Student: Which surface of the target, a DUF1670 domain-containing protein from the Terrabacteria group, does this 75-residue minibinder cover?

The target is MPPAARGAAAALDRRPGQPVRVGKGGSMSGQAYVGTAKRTFQQAVLHLLETDYGLLGSRRVLELLVADLQGLVDQFYPPPERISSGWLVFTGTQASGGKAYPGQSASDHELVTLAWPVLLPEDIQALADMPPGSAGKAARQAWFQKRLVRIVEYGAQHAQGPVLLTLADLSAMLGLSTVQVSQLLAQARRDTGQPLLTKGYYFDQGRRPSHKAEIIALYEAGLDEADIMRQGGHAPSSVGTYIRDYERVKLMLAEGTPVERIAPLLEMQPSLVRDYVALIGEHHPELIPDQVSPDQT

The starting binder is DEAAARALEELERQVLAVPDGRTRDELQELWERLAELVFDYMPNKDDPDVSEAEFERRAGGLLGRVLAGIAAARQ

Predicted complex (target, then binder):
């Protein structure tokens, strides 16, 4: 177990004793889902009014206004009459419209409502065919994994760019704890080779700890290339290339170049530039644009 | 593994004990990032492209931020 994870485990095991517990663990409490529950049209309008139009009145007055506006929306734009069986209308985060870098508030990201393929007729048939008890344990895990992968990939394939769910969102959709969802995602990523983008995974660089990131961390700690090669066992050409490309992206950010322009200007793949930008944001957060700019579109 | 899962569940309980608001939302997102990093790393420790040192740096940073935020919220 890594020292950081072991340190957290040790600190948390010292909690005072509790009487007999009833029900599930803390991750299934209603508090985990409060953020998910707040992603509604009414709350989004209320937030807008409080942020940009706070002079209109108190929060209670704004809540009444939002309720009236919701009524008008429902009157003129009634809900869709057809949603396929087993699809859930649910709101996710638009990756292309939100903050992509460390240090930015995730609460200001754009929201997109989709119908998600949560429980299809084929899932129900597979469940009906499943052996009971321990004989069906592997089949039940595969059943949840198939649904998880389908849901996450559906959002990732959205035409206007990936729409991202949180672990709490997936927990609610699947009826699993947030930890179970995280474990299942990790296994699914191994099994499929795909990143399977969640909101947390996307905004945390979307990748496993890598030697590129290790080399840059050592470089930022002040080690020269020779020490990095010795300490990490890395080839000299790889170390030099990573550091050079990192510095080129960092220079472009320092000059104010928009992130979307860096890849073509440096003739790098966009995914590689995003990797370096994320690393730069970790070590030099002052170089990363700090604002969501919705009016710039 | 099971020990990491229990530690993360306990940490999640402490995050969710923070009063509802922007601070708890931010801590919950940091916790989710930590959980995904831990469970992505542990079964892949033997992958030649995976760096333990980078994992320790990233996990330690996320854990430290979560613990600091919980401590600040208790004041």

Tutor: It covers a largely helical surface where hydrophobic residues such as L167 and V179 mix with charged ones such as R189, R190 and D204. The binder's second helix supplies most contacts, helped by its other helices and a loop. All structures and binding outcomes here come from prediction, not measurement. Each mutant is made from, and compared with, the best design so far, called the reference.

Student: In binder helix 3, L62 only grazes the target's D204. What does L62Y do?

Tutor: It is predicted to bind better and becomes the reference. Y62 rests against D204 and hydrogen-bonds to it, probably suiting this acidic spot because tyrosine offers a donor that leucine lacks.

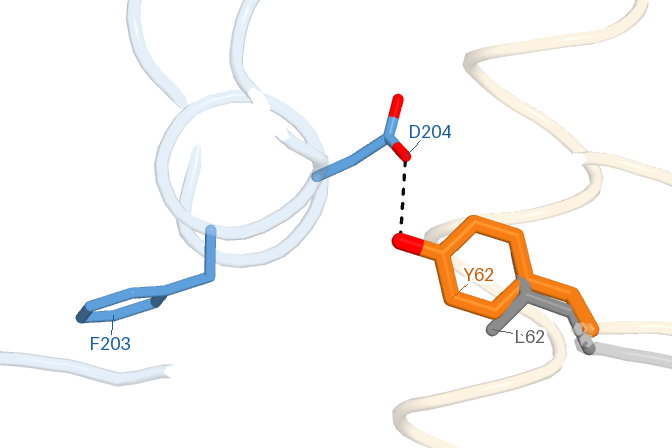
L62Y near target F203 and D204, with the old side chain gray, the new one orange and target residues blue. In every panel, a dashed line is a polar contact in that particular model; the text goes by what most predictions agree on, which may be fewer bonds.

Student: What about P43V with V66I? P43 in helix 2 touches target R190, while V66 in helix 3 has no lasting target contact.

Tutor: The pair outperforms the reference in silico, and both are kept. V43 touches target A186 as well as R190, and its backbone hydrogen-bonds to R190. Binder D46 and D49 gain salt bridges to target R190 and K212, respectively. Removing proline may let the helix settle differently, but neither mutation is tested alone.

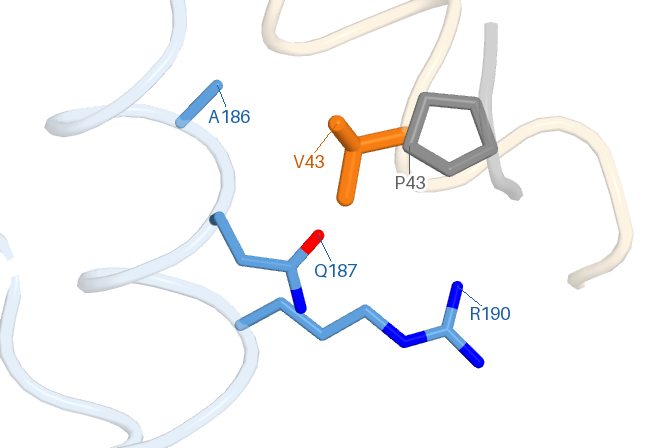
P43V beside target A186, Q187 and R190.

Student: E29 in helix 2 forms a salt bridge with target K199. How does E29D fare?

Tutor: Predicted binding is essentially unchanged, so the reference stays. The binder shifts and D29 keeps the bridge, suggesting that either acid's length serves.

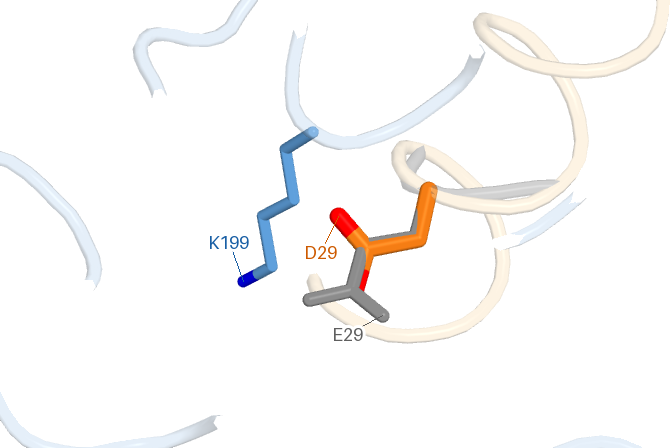
E29D near target K199, with the old binder overlaid on the new pose.

Student: R33, also in helix 2, lies against target G200 and F203. What happens with R33K?

Tutor: It ranks about the same and is not adopted. Lysine retains those neighbours and adds target D204, though some contacts elsewhere disappear. Either long, positive side chain seems acceptable.

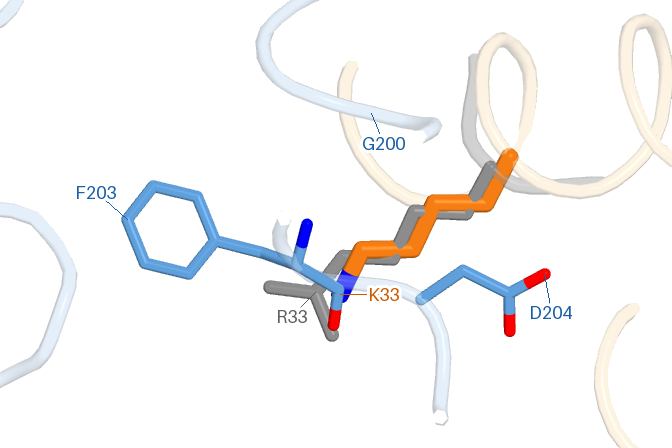
R33K beside target G200, F203 and D204.

Student: The loop's S51 touches target S210 and H211, hydrogen-bonds to E214, and shares a backbone hydrogen bond with P209. And S51D?

Tutor: There is no appreciable predicted change, and S51 stays. In a shifted pose, D51 hydrogen-bonds to target S238 instead. The loop may be able to trade partners at little cost.

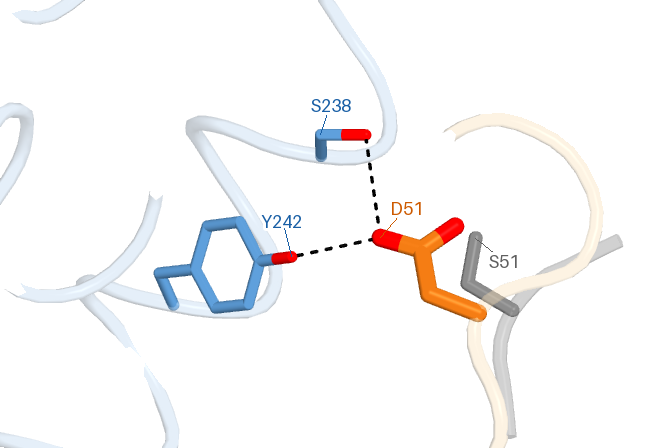
S51D near target S238 and Y242, with the old binder overlaid on the new pose.

Student: In helix 1, E12 hydrogen-bonds to target T178. What comes of E12W?

Tutor: This mutant ranks worse and is dropped. Tryptophan still touches T178, but the hydrogen bond goes and the binder moves. Bulk apparently cannot replace the polar pairing.

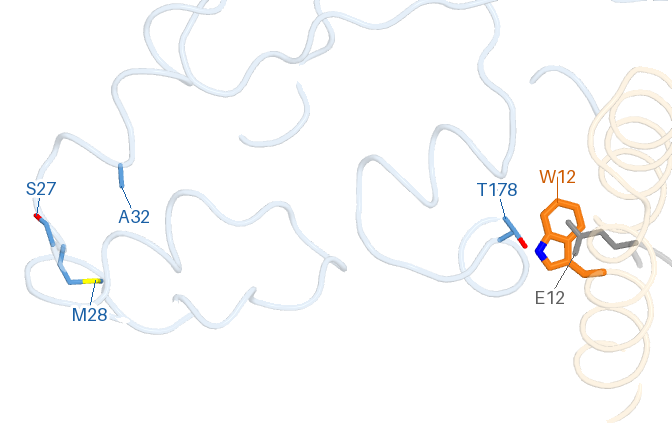
E12W with target S27, M28, A32 and T178.

Student: How about E36Y with V43Q, both in helix 2? E36 touches target L167 and Y201, forms a salt bridge with R189, and hydrogen-bonds to T198 and the Y201 backbone. V43 meets target A186 and R190.

Tutor: Predicted binding is greatly reduced, so neither is kept. The pose changes, and Y36 hydrogen-bonds to R189 but lacks the salt bridge and the bonds to T198 and Y201. Q43 touches target A186 and Q187, retaining its backbone bond to R190. Losing the glutamate's network is a plausible cause, although V43Q may contribute.

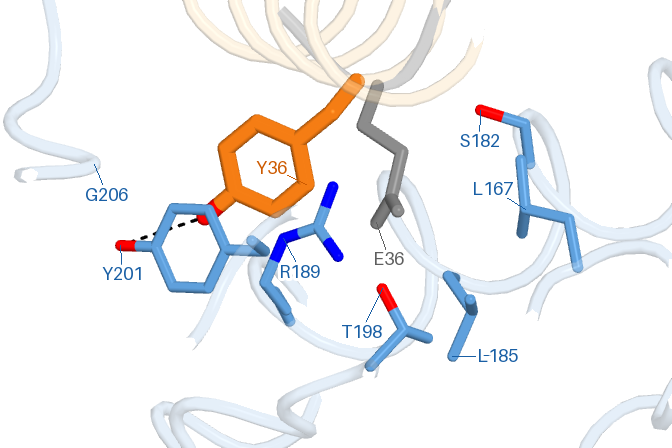
E36Y among target L167, R189, T198 and Y201.

Student: Suppose E36D shortens that same glutamate, while S51L replaces the serine bonded to target P209 and E214?

Tutor: That combination underperforms in silico and is set aside. With the binder repositioned, D36 reaches target L167, S182 and T198 but loses R189. L51 lies against target P209, S210 and H211 without serine's hydrogen bonds. The missing salt bridge may matter, but this pair cannot separate the effects.

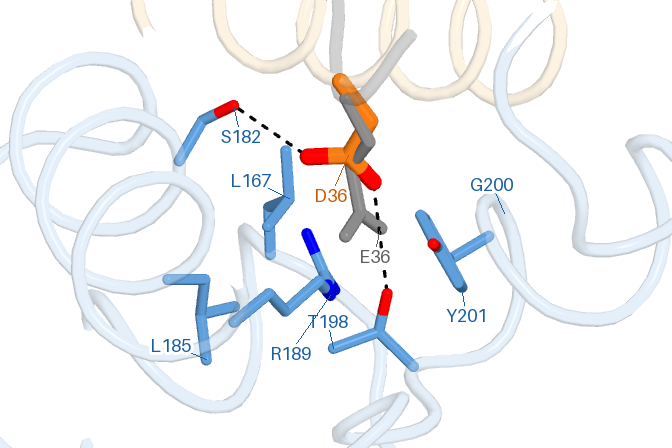
E36D among target L167, S182, R189 and T198.

Student: L37 in helix 2 leans on target P209. What does L37R give?

Tutor: Predicted binding is improved, making this the reference. R37 forms a salt bridge with target D204. As the pose adjusts, binder E36 gains a hydrogen bond to target S182 but loses its bond to Y201, and binder D40 swaps a bridge to target R208 for a hydrogen bond to Q205. Placing positive charge beside D204 likely helps.

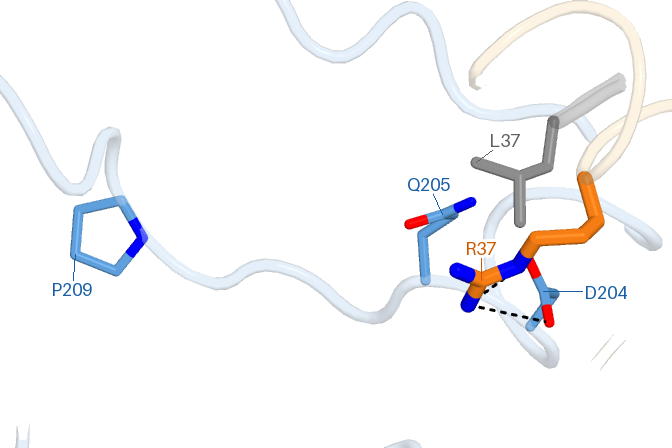
L37R near target D204, Q205 and P209.

Student: In helix 2, W31 covers target T178 and V179, while E32 touches T166 and L167 and hydrogen-bonds to the backbone of L167 and A168. What of W31S with E32Q?

Tutor: It ranks far worse, leaving the reference in place. The binder shifts, S31 has no persistent target contact, and Q32 holds only L167. Losing the aromatic surface, or a carboxylate suited to backbone NH groups, or both, could be responsible.

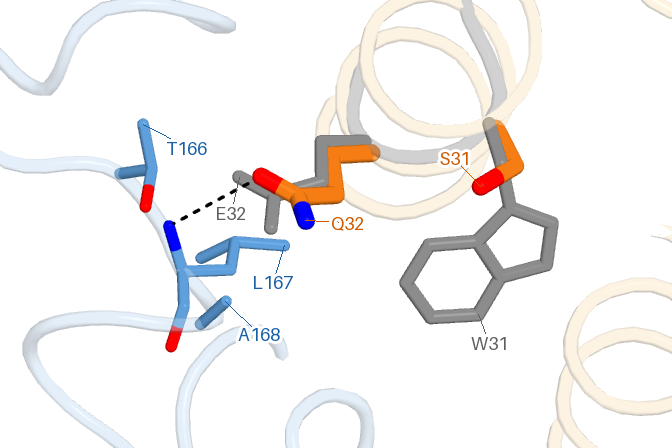
W31S and E32Q near target T166, L167 and A168, with the old binder overlaid on the new pose.

Student: E36 now bonds to target S182, R189 and T198, and R58 in helix 3 engages both the charge and backbone of target D204. How does E36V with R58Y do?

Tutor: It is predicted to bind worse and is discarded. In an altered pose, V36 touches only target Y201, and Y58 lies against Q205 and G206. Each mutation removes a salt bridge, so either could account for the decline.

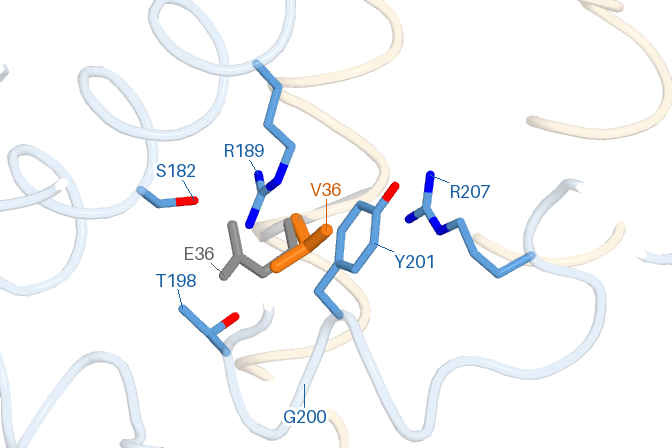
E36V near target S182, R189, T198 and Y201, with the old binder overlaid on the new pose.

Student: And E36D alone, starting from those same bonds to S182, R189 and T198?

Tutor: Predicted binding is reduced, so E36 remains. Aspartate keeps only the hydrogen bond to target S182. Since the charge is the same, reach appears to matter, consistent with every replacement here losing the R189 salt bridge.

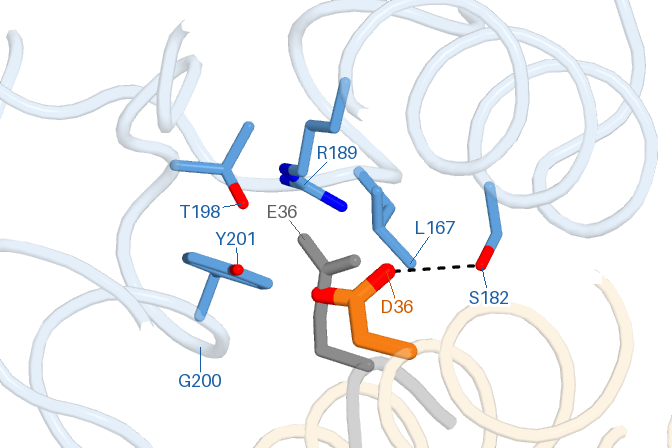
E36D with target S182, R189, T198 and Y201.

Student: Y62 touches and hydrogen-bonds to target D204. What does Y62L do now that R37 is present?

Tutor: The reversal underperforms in silico and is not kept. Leucine scarcely reaches D204, suggesting that R37 does not make the tyrosine redundant.

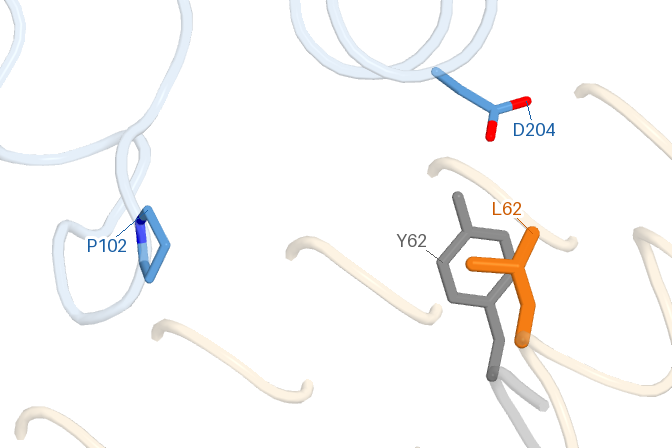
Y62L near target P102 and D204.

Student: What about Y62F at that same contact with D204?

Tutor: It ranks worse, so tyrosine stays. Phenylalanine still sits against D204 but cannot form the hydrogen bond. The pose shifts, and binder E36 loses its bond to target S182. Together with the leucine results, this points to the hydroxyl as the likely advantage.

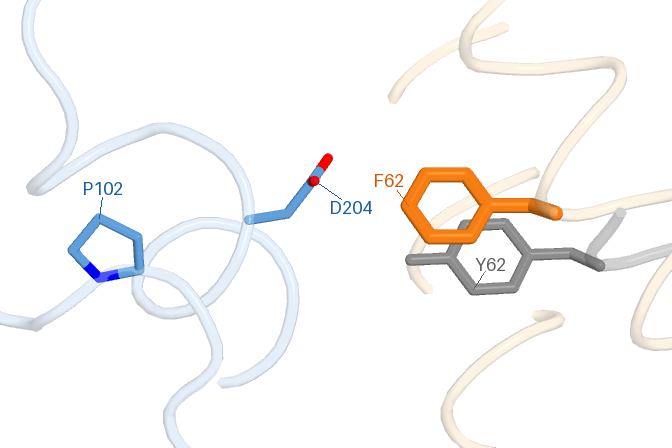
Y62F near target P102 and D204.

Student: Which design is best overall?

Tutor: The one carrying L37R, P43V, L62Y and V66I. It ranks far better than the start, and its interface is predicted with confidence.

Its sequence is DEAAARALEELERQVLAVPDGRTRDELQELWERLAERVFDYMVNKDDPDVSEAEFERRAGGYLGRILAGIAAARQ

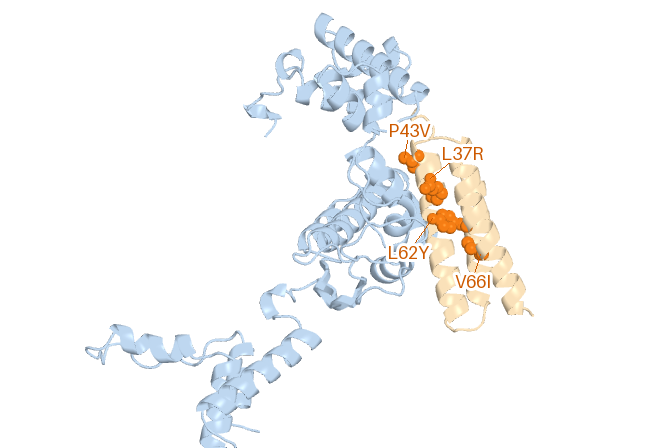
The final complex, with the target pale blue, the binder pale orange and side chains that differ from the start as orange spheres.

Student: What does this target want from a binder?

Tutor: The predictions favor an interface centred on helix 2, with glutamate at binder position 36 reaching target S182, R189 and T198. Around target D204, they favor arginine at 37 and tyrosine at 62. Keeping binder W31, E32 and R58 also looks preferable, though that evidence comes from paired mutations, as does the support for V43 and I66. Glutamate at 12 suits target T178, and binder F39 covers target V179, S182 and Q183 but is untested.

Conservative swaps at binder positions 29 and 33, and aspartate at 51, make little predicted difference. The predictions argue against shortening or neutralizing E36, removing the hydroxyl of Y62, putting tryptophan at 12, or giving up the ring of W31 together with the charge of E32.